The target is Cro protein from Pseudomonadaceae.

Target sequence: MKEIPLSDLVAEKGLAVVADALGCSAVAIHKAVNLNRKIAITIQEDGSYTAEERRPFPSQPKRQHHIKAA

Starting minibinder: SNALERLIDSMAEFTFRLIKRYPVRDPDRYYRKLQAVARDAKREIRDVIRRNGTAPGEDDDNEANYTPEQKAVLDRTARRLDRVLQEAKREAAQ

The predicted pose of the binder on its target:
Amino acid sequence: MKEIPLSDLVAEKGLAVVADALGCSAVAIHKAVNLNRKIAITIQEDGSYTAEERRPFPSQPKRQHHIKAA
Amino acid sequence: SNALERLIDSMAEFTFRLIKRYPVRDPDRYYRKLQAVARDAKREIRDVIRRNGTAPGEDDDNEANYTPEQKAVLDRTARRLDRVLQEAKREAAQ
């Protein structure tokens, strides 16, 4: 059983191929990688893909205030 | 440009960053190919929006807001970008 970061898998296979394998849209894959979501892909023995996302707990809060430099 | 056009440009730029990971002779050739894919896709998106009268600018963070025609353009665009990536990978493997 092999585990690989989503971004590395996309670099190898491309957005559309990974999206098809995970059953989601290429846009969803692009957004996940672009947002640097911590998604690991497991390639099963039968060649299927599964995905797990690691998220911080607790979630990071939004900034406590807006920066007023603008 | 609208949010979908910005998304198309973002996907093309992302694909170019992937291509740059491979030892190809002329990255600019692939960049021009990706630019052509993006230009065609943006024209298609503008045409779809014009026909349907819907621009998803403010609600572009959720794919549920895309029309079926918009989703089809984005899917085709991703496949075309992937073909350019695969071309670069094949060159690098020679």

All structures and binding effects described here are computed predictions, not measurements.

## Variant 1: position 63

Binder glutamate 63 is swapped to lysine. From a loop, Glu63 hydrogen-bonds to target Ser25 and rests against Val27. The swap is predicted to leave binding about as tight as at the start. Lys63 makes no lasting contact, but binder Tyr66 now meets target Val27, which may compensate. The starting design remains the current lead.

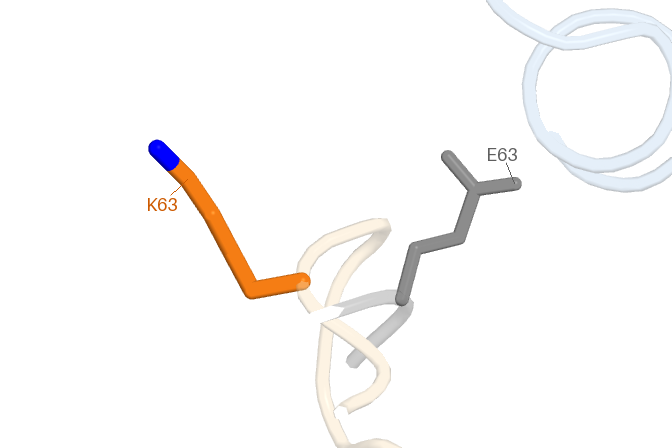
Glutamate 63 to lysine, with the old binder laid onto the new pose: old side chains are gray, new ones orange and target residues blue, though none is near enough to draw here. Dashes in these pictures mark polar contacts in a single prediction; the discussion ignores those that don't recur across predictions.

## Variant 2: positions 14 and 62

This variant changes phenylalanine 14 to isoleucine and asparagine 62 to tyrosine. Phe14, on the binder's first helix, nestles among target Val10, Leu15, His30 and Val33, while loop residue Asn62 grazes target Lys31. The variant is predicted to bind less strongly. Ile14 reaches only His30 and Val33, and Tyr62 finds no steady partner. Poorer filling of the hydrophobic patch is plausible, but either swap could be responsible.

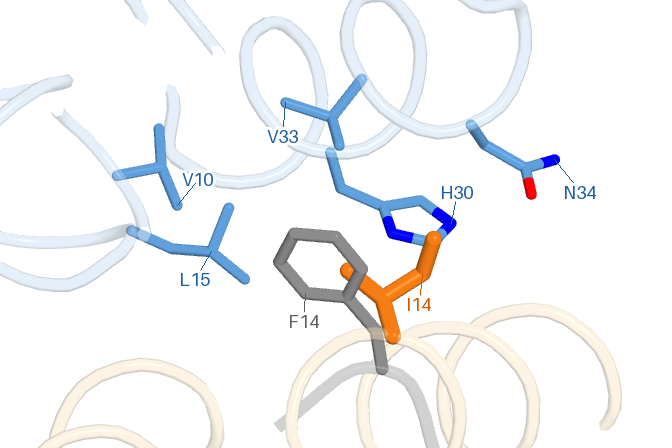
Phenylalanine 14 to isoleucine, with target Val10, Leu15, His30 and Val33.

## Variant 3: position 82

Aspartate 82 goes to leucine on the binder's third helix. Asp82 lies against target Gly14, Leu15 and Ala16 and hydrogen-bonds to the backbone of Leu15, Ala16 and Val17. The computed result is far weaker binding, with no reliable placement on the target. A carboxylate suits the exposed backbone NH groups at the start of a helix, so leucine, which cannot accept those bonds, probably removes an anchor.

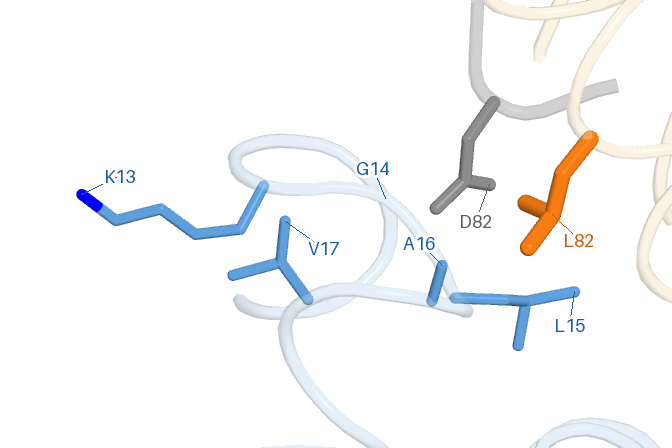
Aspartate 82 to leucine, with target Lys13 through Val17.

## Variant 4: positions 82 and 89

Aspartate 82 to valine is paired with lysine 89 to arginine. Both binder residues engage target backbone, Lys89 through a hydrogen bond to Glu12. Predicted affinity declines sharply. Again no trustworthy pose emerges. Losing the carboxylate would fit the leucine result, although the arginine's share is unknown.

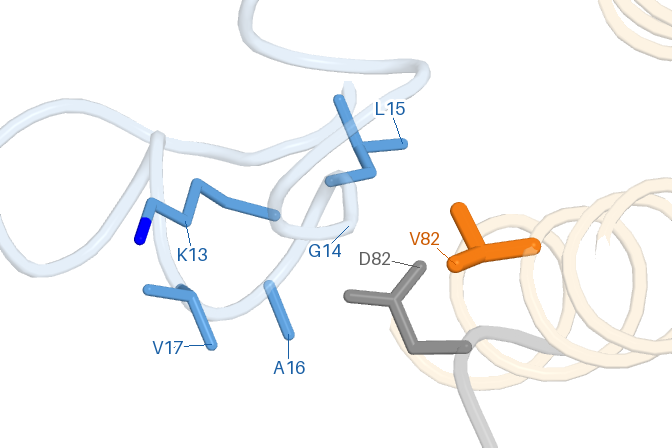
Aspartate 82 to valine, with target Lys13 through Val17.

## Variant 5: position 7

Leucine 7, which leans from the first helix onto target Val27, changes to glycine. This is expected to make a looser binder than the current lead. Gly7 holds no contact, and although binder Met11 now reaches Val27, other packing is lost. Glycine removes nonpolar surface and tends to destabilize helices; both may matter.

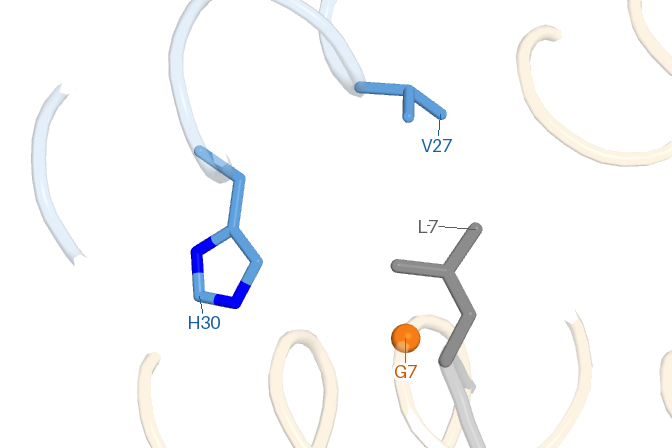
Leucine 7 to glycine, with target Val27 and His30.

## Variant 6: position 14

Binder phenylalanine 14, which spans target Val10, Leu15, His30 and Val33, changes to asparagine. The variant is predicted to bind less strongly. Asn14 retains only His30, and binder Asp82 loses its hydrogen bond to target Ala16. This single swap suggests that a small polar amide cannot replace a broad ring on a mostly nonpolar surface.

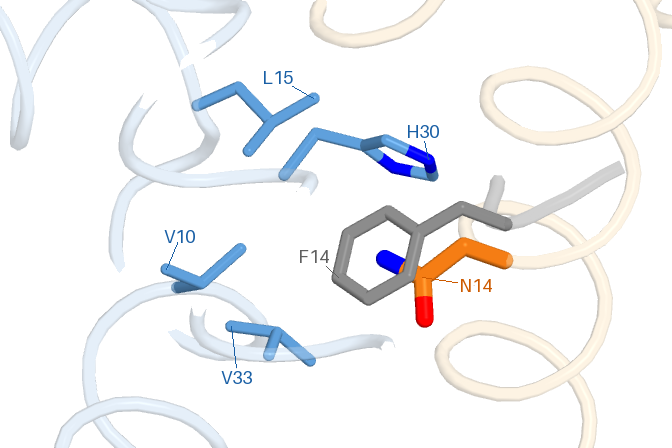
Phenylalanine 14 to asparagine, with target Val10, Leu15, His30 and Val33.

## Variant 7: position 74

Leucine 74 to serine alters a third-helix residue that touches target Val27. Binding is computed to weaken. Ser74 still meets Val27, but packing shifts: binder Leu4 gains contact with that valine and binder Glu63 loses it. Small, polar serine probably covers the valine less well.

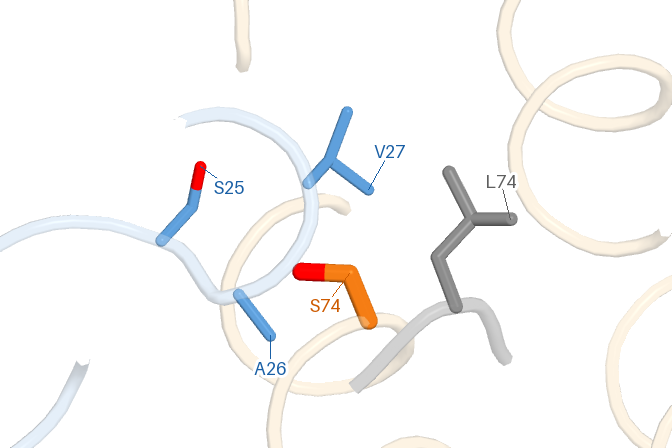
Leucine 74 to serine, with target Ser25, Ala26 and Val27.

## Variant 8: position 18

Leucine 18 goes to arginine on the first helix, where the leucine sits against target Val10 and Ala11. Modelled affinity declines. Arg18 keeps Ala11 but gives up Val10, presumably because a charged side chain is a poor match for this nonpolar pair.

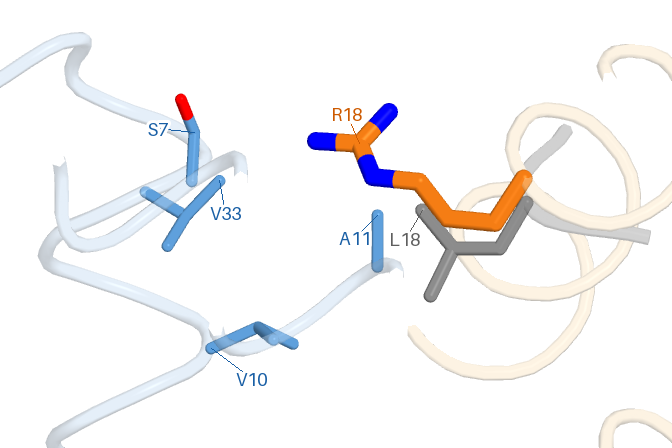
Leucine 18 to arginine, with target Ser7, Val10, Ala11 and Val33.

## Variant 9: position 66

Tyrosine 66 to phenylalanine removes a hydroxyl from a binder loop residue that only brushes target Lys31. The swap is predicted to make a tighter binder, and this variant becomes the current lead. Phe66 has no persistent target contact, so the contacts do not explain the gain.

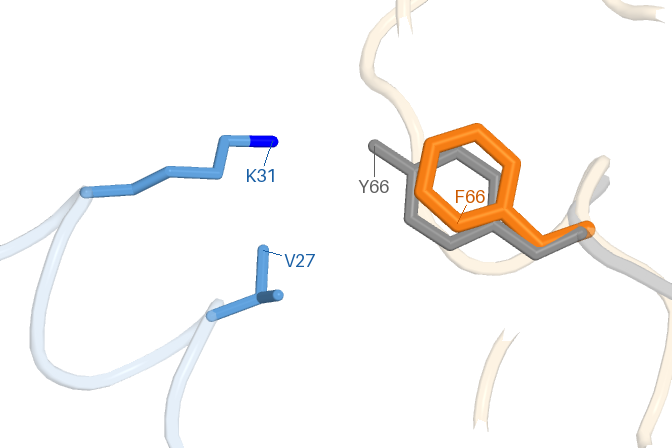
Tyrosine 66 to phenylalanine, with target Val27 and Lys31.

## Variant 10: positions 86 and 89

The third helix takes two swaps, glutamine 86 to histidine and lysine 89 to leucine. The old residues hydrogen-bond to the backbone of target Lys13 and Glu12, respectively. This variant is expected to bind more strongly, and both swaps join Phe66 in the current lead. His86 preserves the Lys13 bond, while Leu89 merely skims target Ala11 and Glu12. This comparison alone cannot assign the credit.

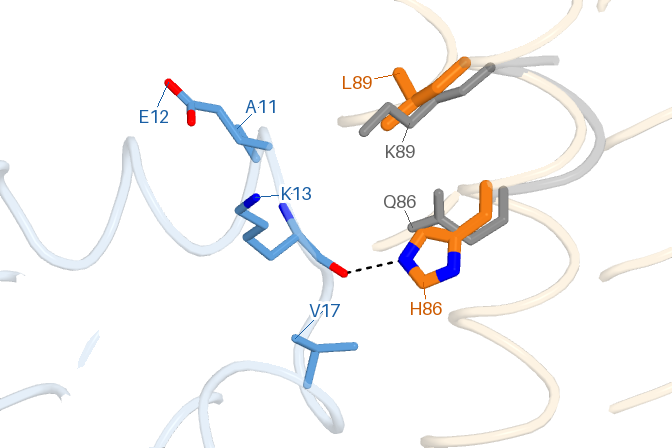
Glutamine 86 to histidine and lysine 89 to leucine, with target Ala11, Glu12, Lys13 and Val17.

## Variant 11: position 86

Binder histidine 86, bonded to the backbone of target Lys13, returns to glutamine while Leu89 stays. Computed binding is weaker than for the current lead, so histidine contributes in its own right. Gln86 makes the same bond, leaving the reason unclear; perhaps the rigid ring presents its donor better.

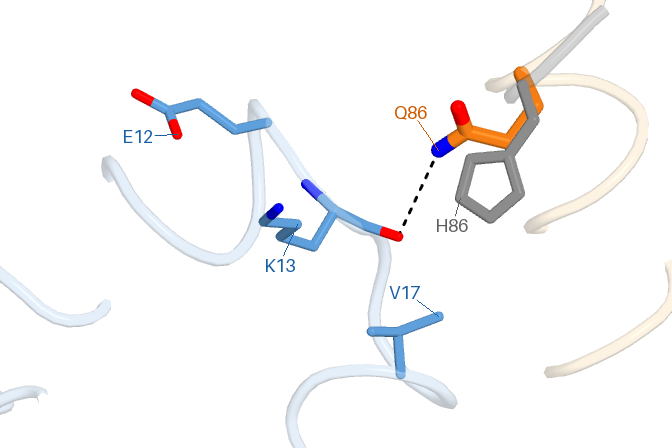
Histidine 86 to glutamine, with target Glu12, Lys13 and Val17.

## Variant 12: position 7

Binder leucine 7, a partner of target Val27, changes to arginine. Predicted affinity holds roughly steady, and the current lead keeps leucine. Arg7 lies along target Val27 and Lys31 and hydrogen-bonds to His30. Costs may cancel these gains: its charge approaches the like charge of Lys31, binder Ser10 loses its bond to His30, and binder Asp61 loses its salt bridge to Lys31.

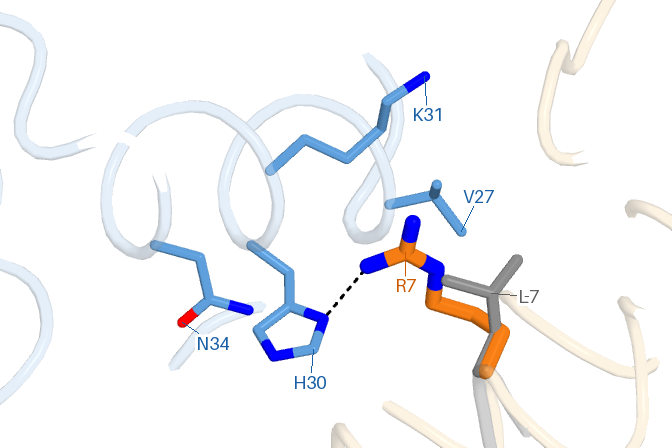
Leucine 7 to arginine, with target Val27, His30, Lys31 and Asn34.

## Variant 13: positions 14 and 86

Phenylalanine 14 to asparagine is combined with histidine 86 to glutamine, changing the binder residues at the target's hydrophobic patch and Lys13 backbone. Together they are predicted to make a much looser binder. Asn14 touches only target His30, Gln86 keeps the backbone bond, and binder Asp82 loses its bond to target Val17. Each swap is unfavorable alone, and the costs appear to accumulate.

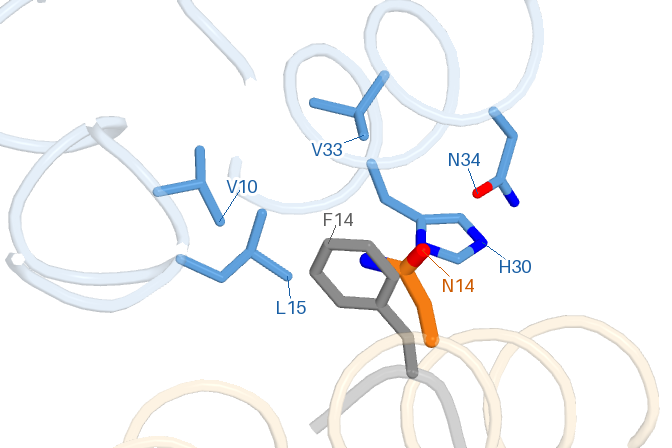
Phenylalanine 14 to asparagine, with target Val10, Leu15, His30, Val33 and Asn34.

## Variant 14: position 61

Aspartate 61, a binder loop residue salt-bridged to target Lys31, goes to asparagine. The variant is expected to bind about as strongly and is not carried forward. A backbone hydrogen bond to Lys31 replaces the bridge, and binder Arg21 pairs with target Asp8, which may make up the difference.

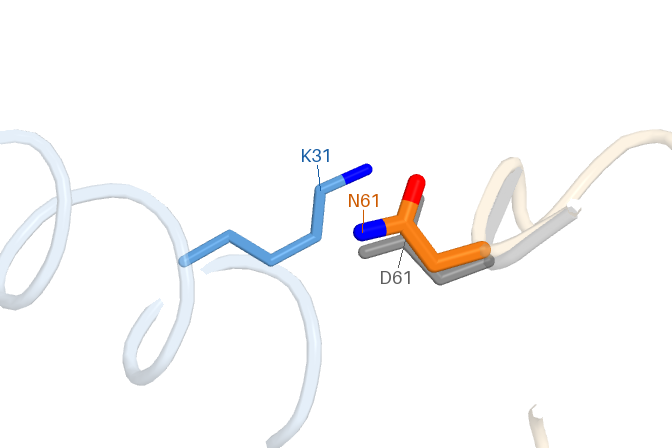
Aspartate 61 to asparagine, with target Lys31.

## Variant 15: positions 14 and 82

Phenylalanine 14 to aspartate and aspartate 82 to methionine change the binder's contacts with the hydrophobic patch and the backbone of target Leu15 through Val17. Computed binding is far weaker. The binder adopts a different pose, with Asp14 at target Leu35 and Met82 on target Val10, His30 and Val33. Plausibly, methionine cannot hold the backbone site and settles on the vacated patch.

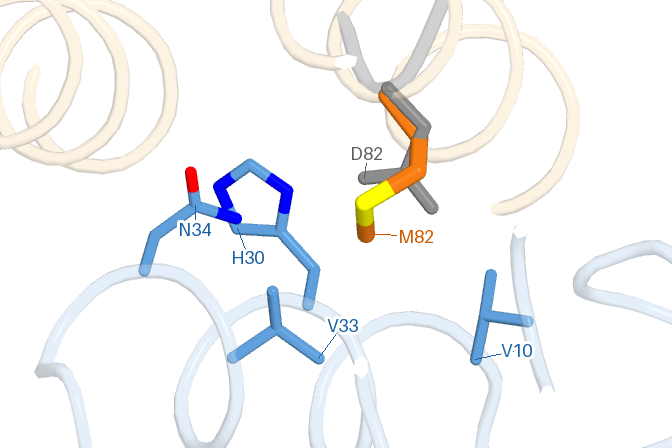
Aspartate 82 to methionine, with the old binder laid onto the new pose beside target Val10, His30, Val33 and Asn34.

## Variant 16: positions 14 and 61

Phenylalanine 14 to aspartate now accompanies aspartate 61 to proline. In the current lead these residues cover the hydrophobic patch and pair with target Lys31. Expected affinity falls steeply. Asp14 touches target His30 and hydrogen-bonds to Asn34, while Pro61 has no stable contact. Placing charge by the nonpolar patch is probably costly, though the proline may also contribute.

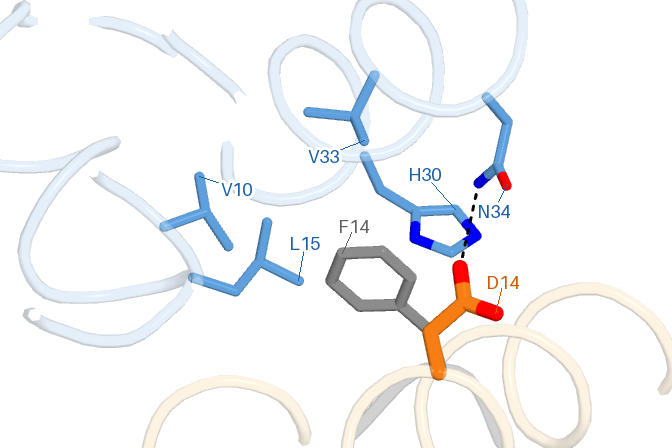
Phenylalanine 14 to aspartate, with target Val10, Leu15, His30, Val33 and Asn34.

## Variant 17: position 75

Aspartate 75, on the third helix and in glancing contact with target Ser25 and Ala26, changes to phenylalanine. This is predicted to loosen binding. Phe75 does gain packing against target Ala16, so the contacts leave the decline unexplained.

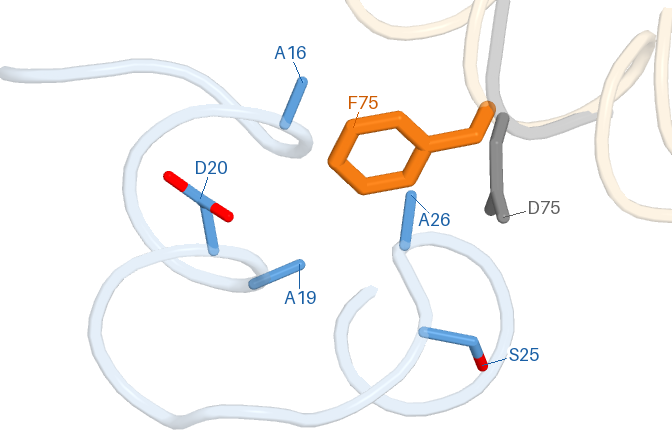
Aspartate 75 to phenylalanine, with target Ala16, Ala19, Asp20, Ser25 and Ala26.

## Variant 18: positions 7 and 61

Leucine 7 to asparagine and aspartate 61 to tyrosine replace the binder's partners for target Val27 and Lys31. The variant is expected to bind less strongly. Asn7 scarcely reaches target Val27 and His30, while Tyr61 rests on target Lys31 and hydrogen-bonds to Asn34. These contacts apparently do not repay the combined loss of leucine packing and the salt bridge.

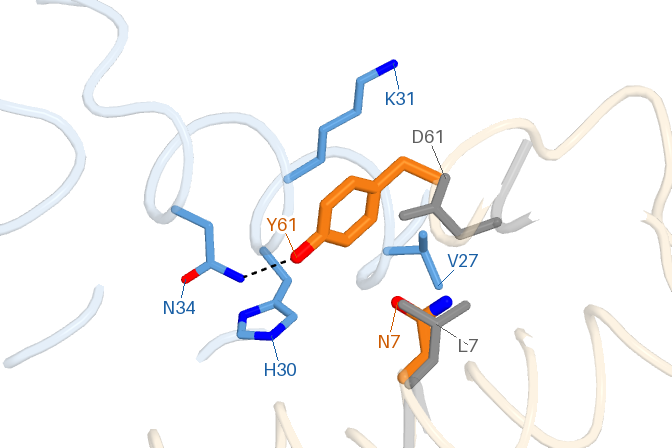
Aspartate 61 to tyrosine and leucine 7 to asparagine, with target Val27, His30, Lys31 and Asn34.

## Variant 19: positions 7 and 63

Leucine 7 changes to phenylalanine and glutamate 63 to leucine. Both original binder residues touch target Val27, and Glu63 also bonds to target Ser25. Predicted affinity drops greatly. Both replacements still meet Val27, and Leu63 adds target Ala28, but the Ser25 bond disappears, as do binder Asp61's salt bridge and binder Leu18's contact with target Val10. Repacking around Val27 may strain the wider interface, though neither swap is tested alone.

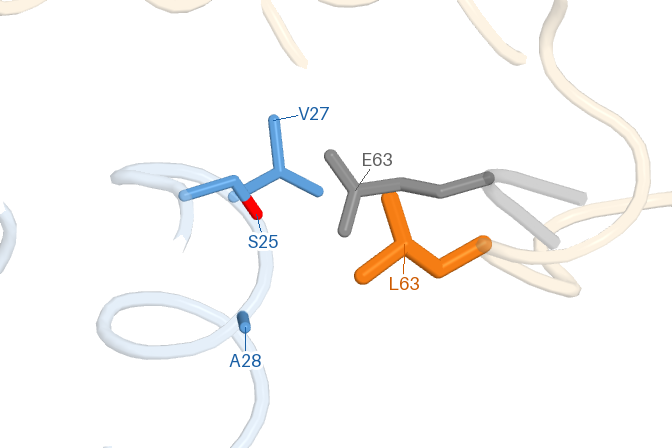
Glutamate 63 to leucine, with target Ser25, Val27 and Ala28.

## What the target wants

The best design overall is variant 10, which carries Phe66, His86 and Leu89. It has a confidently modelled interface and is predicted to bind far better than the start.

Final sequence: SNALERLIDSMAEFTFRLIKRYPVRDPDRYYRKLQAVARDAKREIRDVIRRNGTAPGEDDDNEANFTPEQKAVLDRTARRLDRVLHEALREAAQ

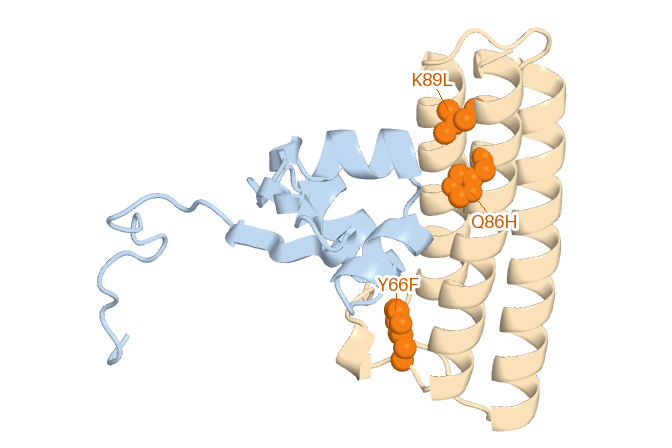
The final complex, with the target pale blue, the binder pale orange and the side chains that differ from the start as orange spheres.

The predictions favor two main anchors on the binder: aspartate at 82, accepting hydrogen bonds from the backbone of target Leu15, Ala16 and Val17, and a large aromatic side chain at 14, covering target Val10, Leu15, His30 and Val33. Around them, they favor leucine at 18 against target Val10 and Ala11, and leucines at 7 and 74 against target Val27, although long-chained arginine also serves at 7. Histidine is preferred to glutamine at 86, and phenylalanine to tyrosine at 66; the separate value of Leu89 is unknown.

The binder's loop charges look more negotiable, with asparagine tolerated at 61 and lysine at 63. The predictions argue against nonpolar residues at 82, small polar or charged ones at 14, arginine at 18, phenylalanine at 75, and shortening the side chains at 7 and 74.